Substitutions in a minibinder against adenosylcobinamide kinase

The surface that the binder covered on adenosylcobinamide kinase from Eubacteriales took in a glycine-rich loop, a helix bearing several arginines, and patches of aromatic and other nonpolar side chains. The binder, 68 residues long, met this surface with its second and third helices and the loop between them. Every structure and effect described here was computed, and none rests on a binding measurement.

Target sequence: MLVLVTGGSGSGKSAYAEEKILSFGQGKRIYIATMFPFDKESDARILRHRQMRAGKGFETVERYTDLKGLKLDPDSVVLLECMSNLTANEMFQEEGAHERTVEAVMEGVKHLRDSVQHLVIVTNEIFSETAQYLGETALYQSYLGEINRQIAGEADEVTEVVYGIPVYLKGGCVPDEKTVE

Starting binder sequence: MIEIIKIVFKLVKEGKSMSEIFKAMQKAIRKEAKESDDDDDLDEELEDFFAEAILAMLQVIDLVRESQ

Backbone model:
Amino acid sequence: MLVLVTGGSGSGKSAYAEEKILSFGQGKRIYIATMFPFDKESDARILRHRQMRAGKGFETVERYTDLKGLKLDPDSVVLLECMSNLTANEMFQEEGAHERTVEAVMEGVKHLRDSVQHLVIVTNEIFSETAQYLGETALYQSYLGEINRQIAGEADEVTEVVYGIPVYLKGGCVPDEKTVE
Amino acid sequence: MIEIIKIVFKLVKEGKSMSEIFKAMQKAIRKEAKESDDDDDLDEELEDFFAEAILAMLQVIDLVRESQ
């Protein structure tokens, strides 16, 4: 199953995505950390986060570019956090795909979808009007927007989390017509 | 975030590459995360801060290049 989870700053999107992973039942849980490489001197806080996720039953896998090259247990349920960082890594890291970022990221997403049991992807809402911007900002927003559109088109569920409340944009739990207000 | 903007501005003015600027921004974010003592909601807080920093970095780069 492919699930896309989005939301603004402090929306509760991470907690929702973790609960979605738990809802698939027992199995190997993998957290793909896309935020910058581990470094002992600077990364004490990041190590604590990894340990806290392990307490929730996740194995952490660090992957910053080339998601297609990642090989995971086919029985795993995977949480990818976060697409904004992965896109930036592919665009701007020396080893990234640069102008091929959209293609490289989408090849990776399709590879993971086809090779694991379930994939939940967290992305940020970066909706600002980009029509008046040129340069790197416009390019980043264009690439991330295109990636999010393609994932949403292929996803079984698309959920926006607003103040901790899931809003089901595609699939998922739809309000019952008979629901009392 | 002000300190990250200052670092990015300096490096753009010095003509550093995109990968060099991005790496410096990531290092500055790690330093700020290390100095935070509150670890409640830290996963989402840190991810949100990174997303904001990426956009700020790119806007500074574009602004400096337009002024040249």
């Amino acid at each position: 199953m492919l699930v896309l989870v989005t939301g603004g700053s402090g929306s509760g999107k991470s907690a929702y995505a973790e609960e979605k992973i738990l809802s698939f039942g027992q199995g190997k849980r993998i957290y793909i950390a896309t935020m910058f490489p581990f470094d002992k001197e600077s990364d004490a806080r990041i190590l604590r986060h990894r340990q806290m996720r392990a307490g929730k039953g996740f194995e952490t896998v660090e992957r910053y570019t080339d998601l297609k090259g990642l090989k995971l247990d086919p029985d795993s349920v995977v949480l990818l956090e976060c697409m904004s960082n992965l896109t930036a890594n592919e665009m701007f890291q020396e080893e990234g795909a640069h102008e091929r970022t959209v293609e490289a990221v989408m090849e990776g997403v399709k590879h993971l979808r086809d090779s694991v049991q379930h994939l939940v992807i967290v992305t940020n809402e970066i909706f600002s009007e980009t029509a008046q911007y040129l340069g790197e900002t416009a390019l980043y927003q264009s690439y991330l927007g295109e990636i999010n559109r393609q994932i949403a088109g292929e996803a079984d569920e698309v959920t926006e989390v607003v103040y901790g409340i899931p809003v089901y944009l595609k699939g998922g739990c739809v309000p019952d017509e008979k629901t009392v207000e | 975030m002000i300190e990250i903007i200052k670092i990015v501005f300096k490096l753009v003015k010095e003509g550093k590459s995109m990968s060099e600027i991005f790496k410096a921004m990531q290092k500055a974010i790690r330093k700020e995360a290390k100095e935070s003592d509150d670890d409640d909601d830290l996963d989402e807080e840190l991810e949100d801060f990174f997303a904001e920093a990426i956009l700020a970095m790119l806007q500074v780069i574009d602004l400096v290049r337009e002024s040249q």

Each candidate was made from the best design so far, called the parent, and compared with it. Substitutions always refer to positions in the binder.

The first candidate combined E to H at position 44, A to L at position 51 and D to N at position 62, for a large predicted loss. Binder E44 had hydrogen-bonded to the backbone of target S11 through S14 and formed a salt bridge with target K13, whereas histidine only touched S14. Such loops typically cradle a phosphate, so a carboxylate probably suited the site. Binder N62 lost the hydrogen bonds to the backbone of target E136 and T137, and binder L51 added contact with target Y140. The three effects could not be separated.

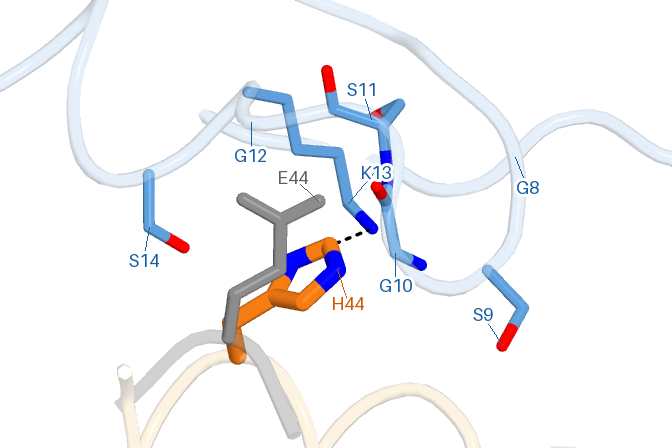
E to H at position 44 beside target G8 through S14, with the old side chain gray, the new one orange and target residues blue. Here and below, any dashes link polar atoms that lie close in one sampled model; some don't hold up in repeat predictions, and the text doesn't count them.

Changing R to E at position 30, D to E at position 38 and D to E at position 62 was computed to be unfavorable. Binder R30 had bonded to target D43 and the backbone of target P37; glutamate turned to target S42 and R45 instead. Binder E38 made no lasting contact. Binder E62 kept its charge but lost the hydrogen bonds to target T137, suggesting that length mattered there.

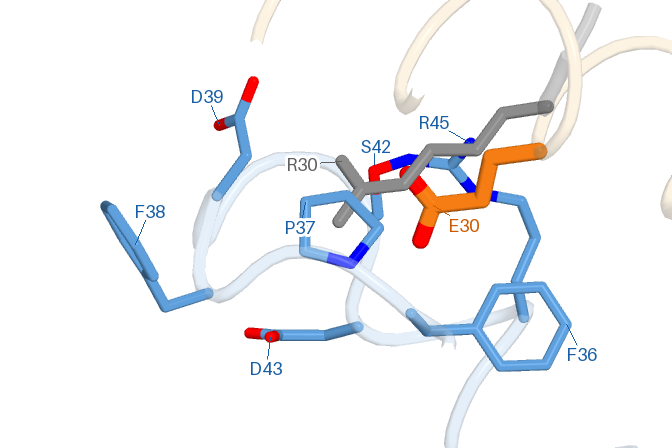
R to E at position 30, with target F36, P37, S42, D43 and R45.

K to R at position 34 left the ranking essentially unchanged. The lysine, in the second helix, had no persistent partner, while arginine reached target S42 and formed a salt bridge with target D43. An added contact thus did not guarantee an advantage, and the starting design remained the parent.

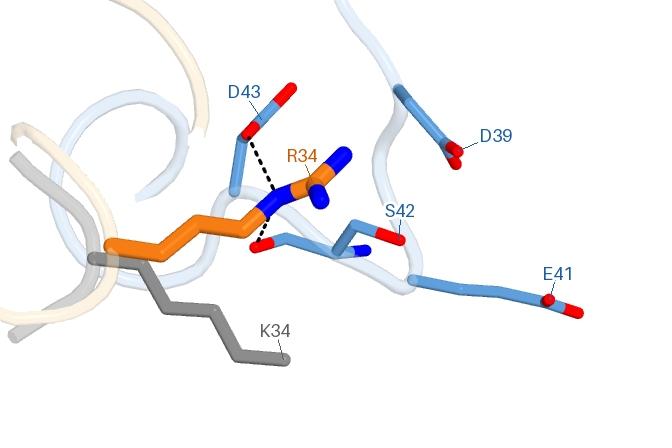
K to R at position 34, near target S42 and D43.

A candidate with F to G at position 22, L to P at position 42 and L to V at position 46 ranked far lower, and its placement on the target was uncertain. In the parent, binder F22 lay against target A88, N89, F92 and Q93, binder L42 against target R45 and H49, and binder L46 against target M35. Each replacement removed nonpolar bulk, and glycine and proline may also have disturbed the helices.

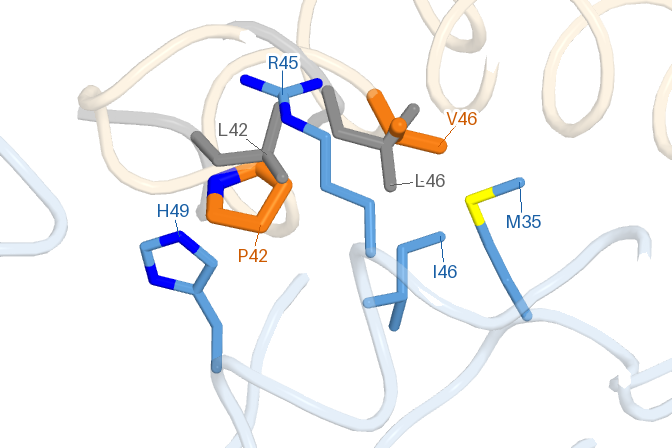
L to P at position 42 and L to V at position 46, with target M35, R45, I46 and H49.

Q to M at position 26 brought a predicted gain. Glutamine, in the second helix, had touched target F36, and methionine contacted both F36 and M35. A flexible nonpolar chain plausibly suited this greasy pair better than an amide. Nearby, binder D43 gained a hydrogen bond to target Y31, while binder E47 lost one to target N85. This candidate became the parent.

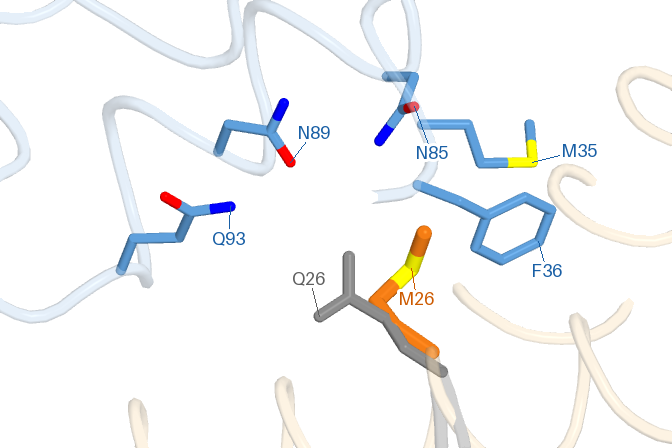
Q to M at position 26, beside target M35 and F36.

Together, D to Y at position 43, E to H at position 47 and D to W at position 62 ranked lower. Binder Y43 rested on target H49 and R53 but gave up the salt bridge to R53 and the hydrogen bond to target Y31. Binder W62 touched only target L134, abandoning the bonds to target E136 and T137. Binder H47 removed an acid from beside target E81, but any relief of repulsion was apparently outweighed.

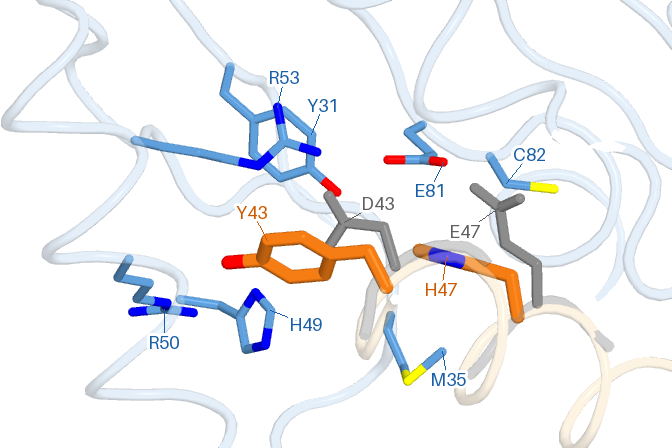
E to H at position 47 and D to Y at position 43, with target Y31, M35, H49, R53, E81 and C82.

L to Y at position 42 was computed to be unfavorable. Leucine, near the start of the third helix, had fitted against target R45, I46 and H49. Tyrosine lost I46, and the adjacent binder D43 lost target Y31 and E81. Despite some new contacts farther along the helix, the ring seemed a poorer fit.

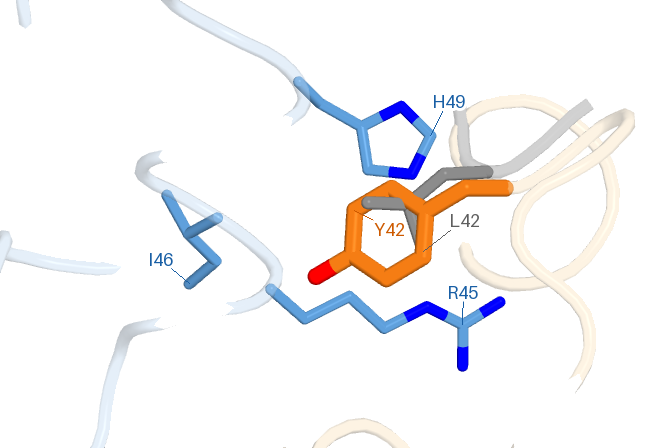
L to Y at position 42, with target R45, I46 and H49.

A large predicted loss followed from L to I at position 58, and no reliable binding arrangement emerged. Leucine had nestled among target F92, E136, T137 and Y140. Isoleucine is equally large and nonpolar but branches closer to the backbone, so this site probably demanded a particular shape.

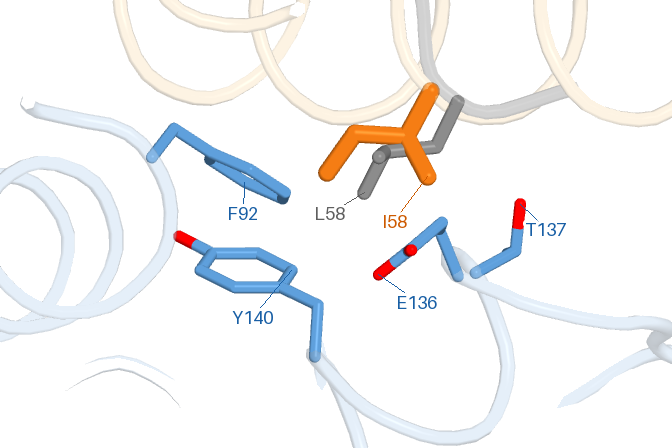
L to I at position 58, among target F92, E136, T137 and Y140.

K to R at position 34, now on the parent carrying M26, was computed to be neutral. Here lysine already touched target S42 and D43. Arginine made the latter contact a salt bridge, with no evident benefit, and was not kept.

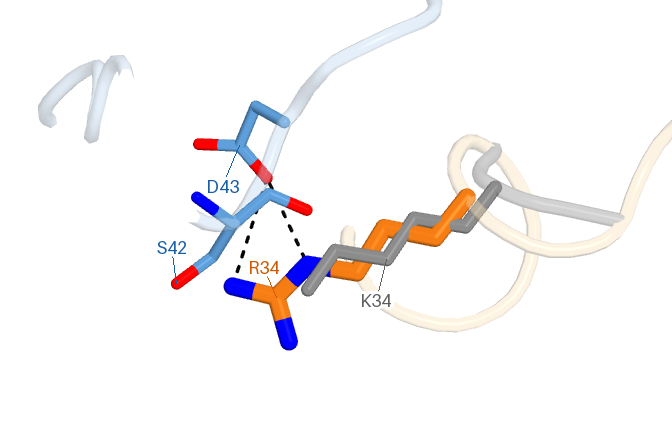
K to R at position 34, with target S42 and D43.

With Q to V at position 59, the candidate ranked lower. Valine preserved the backbone hydrogen bond to target T137 but lost glutamine's packing against it, and contacts shifted around the distant binder loop. These differences did not clearly explain the result, although valine's low helix propensity may have contributed.

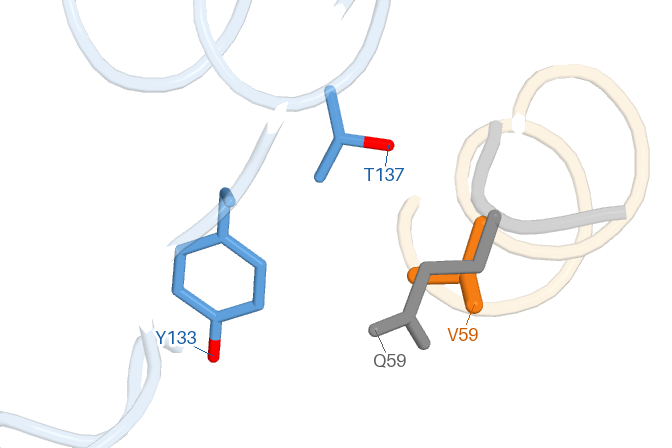
Q to V at position 59, near target Y133 and T137.

The combination of S to N at position 36, D to A at position 43 and R to V at position 65 was computed to be strongly unfavorable. Each removed a polar link: binder S36 to target R45, binder D43 to target Y31 and R53, and binder R65 to target E136. The replacements made little or no contact, and their individual costs remained unknown.

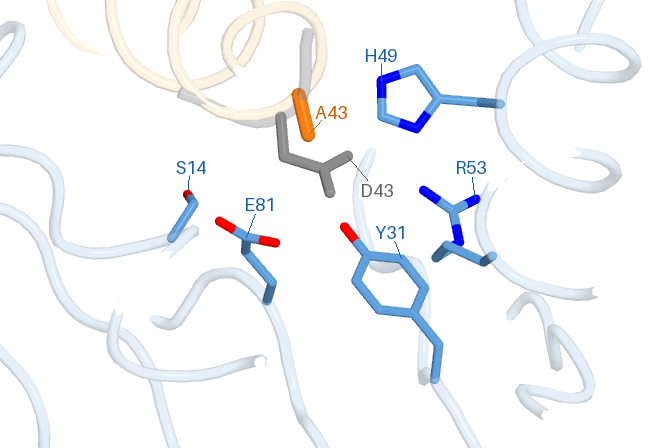
D to A at position 43, with target Y31, H49, R53 and E81.

M to Q at position 18, M to L at position 26 and L to R at position 46 produced a predicted loss. Binder Q18 lost target F92, binder L26 lost target M35, and binder R46 lost target F36. Nonpolar packing thinned at all three sites, and arginine brought a charge to a hydrophobic patch, either of which could have mattered.

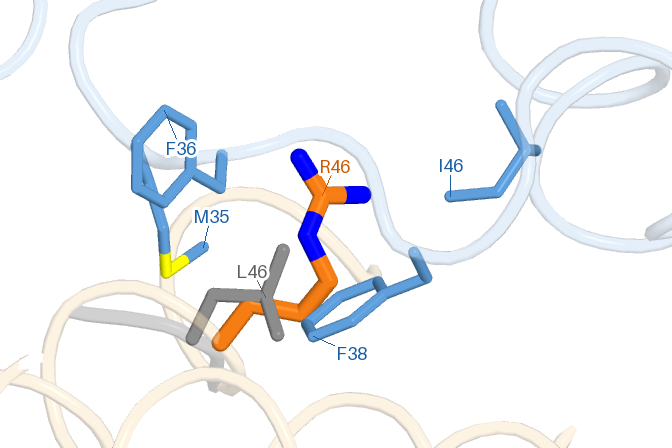
L to R at position 46, with target M35, F36, F38 and I46.

The candidate carrying F to V at position 22, S to W at position 36 and D to Y at position 38 ranked much lower. Binder V22 only grazed target Q93, vacating the surface over target A88, N89 and F92. In the loop, binder W36 held target R45 only through a backbone hydrogen bond, and binder Y38 hardly reached it. As with glycine earlier, shrinking position 22 was a likely but unproven contributor.

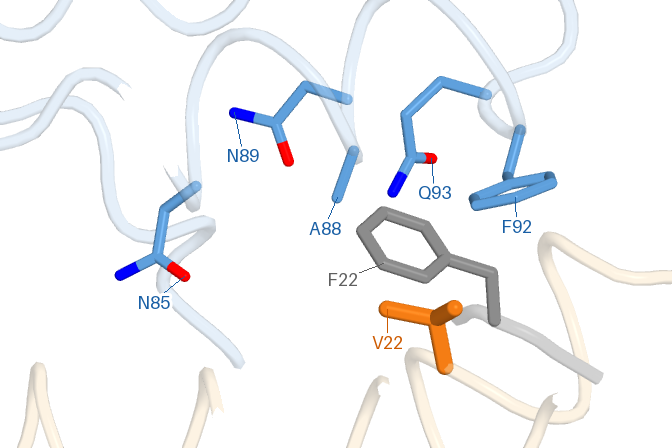
F to V at position 22, with target N85, A88, N89, F92 and Q93.

F to Y at position 22, D to G at position 40 and D to E at position 43 were computed to be favorable. Binder Y22 kept the ring's packing and added hydrogen bonds to target N85 and N89, as a hydroxyl can beside amides. Binder E43 retained the salt bridge to target R53 and touched target Y31 without the former hydrogen bond. Position 40 made little contact either way, but binder D38 replaced binder D39 as the partner of target R48. No substitution could be credited alone, and all three passed into the new parent.

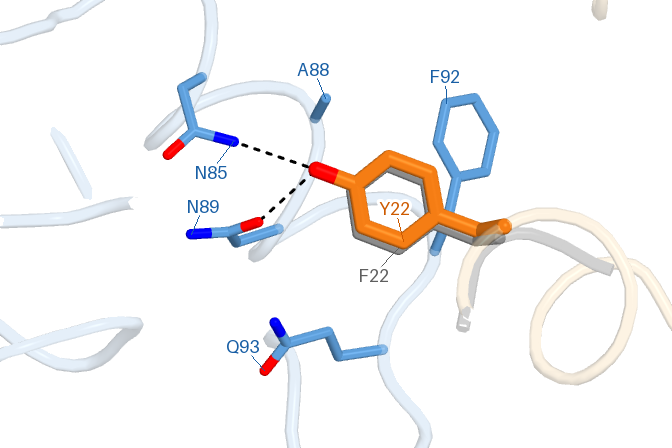
F to Y at position 22, with target N85, A88, N89, F92 and Q93.

On its own, D to Y at position 38 gave a predicted loss. The loop aspartate had formed a salt bridge with target R48, whereas tyrosine merely brushed target R45, and binder Y22 also lost its bond to target N85. A short acid appeared better suited to this arginine-rich edge than a neutral ring.

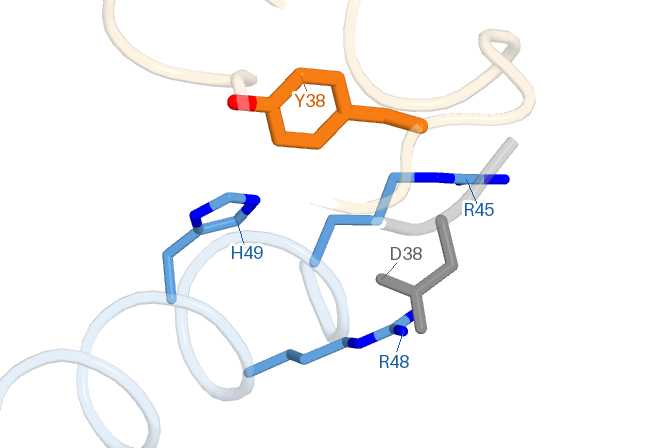
D to Y at position 38, near target R45, R48 and H49.

Substituting F to S at position 50, L to W at position 58 and D to Y at position 62 ranked far lower and left the binder without a dependable placement. Binder F50 had covered target M35, S84, N85 and A88, which serine was probably too small to do. The larger rings may have crowded the region around target E136 and T137, where binder L58 and D62 had sat.

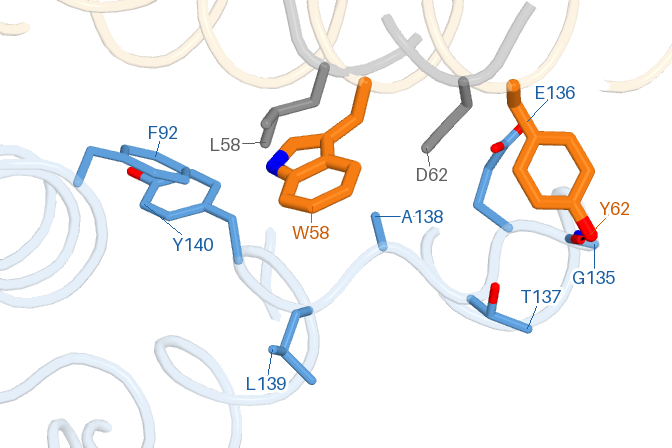
L to W at position 58 and D to Y at position 62, with target F92 and G135 through Y140.

K to R at position 34, on the parent carrying Y22, ranked about level with it. Both side chains touched target S42, while the salt bridge to target R48 passed from binder D38 to binder D39. The two basic residues appeared interchangeable, and lysine stayed.

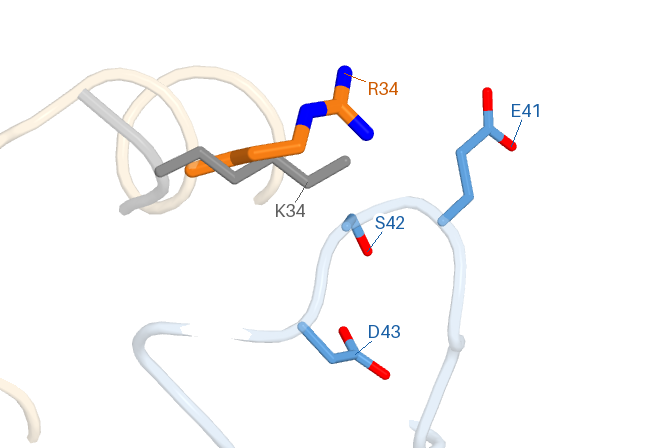
K to R at position 34, with target E41, S42 and D43.

The best design overall carried F to Y at position 22, Q to M at position 26, D to G at position 40 and D to E at position 43. It ranked higher than the start, with a confidently predicted interface.

Final binder sequence: MIEIIKIVFKLVKEGKSMSEIYKAMMKAIRKEAKESDDDGDLEEELEDFFAEAILAMLQVIDLVRESQ

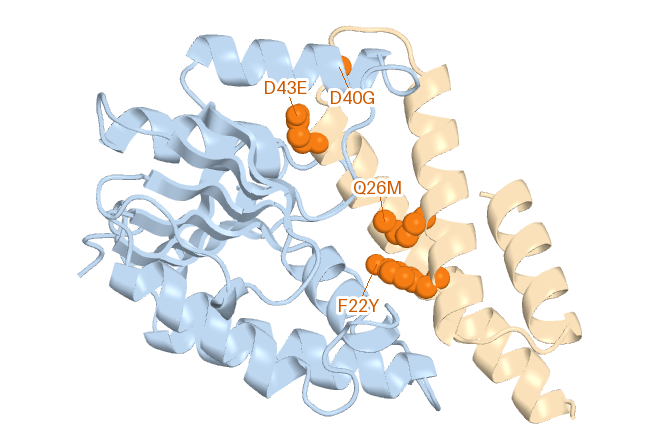
The final complex, with the target pale blue, the binder pale orange and side chains that differ from the start as orange spheres.

For this target, the predictions favored well-fitted nonpolar side chains: binder M26 and L46 on target M35 and F36, binder L42 against target I46, and binder L58 between target F92 and Y140. They also favored rings at binder positions 22 and 50, with tyrosine at 22 able to bond to target N85 and N89. Single substitutions supported the choices at 26, 42 and 58, while the others rested on combined changes.

Among polar contacts, the predictions favored acids: binder E44 in the glycine-rich loop by target K13, binder E43 at target R53, binder D38 at target R48, and the short binder D62 against the backbone of target E136 and T137. Of these, only position 38 was tested alone. Binder position 34 accepted either lysine or arginine. The changes to avoid, by these predictions, were valine at 59, a ring at 38 or 42, even a subtle reshaping at 58, and combinations that shrank the aromatic residues or stripped the acids of their partners.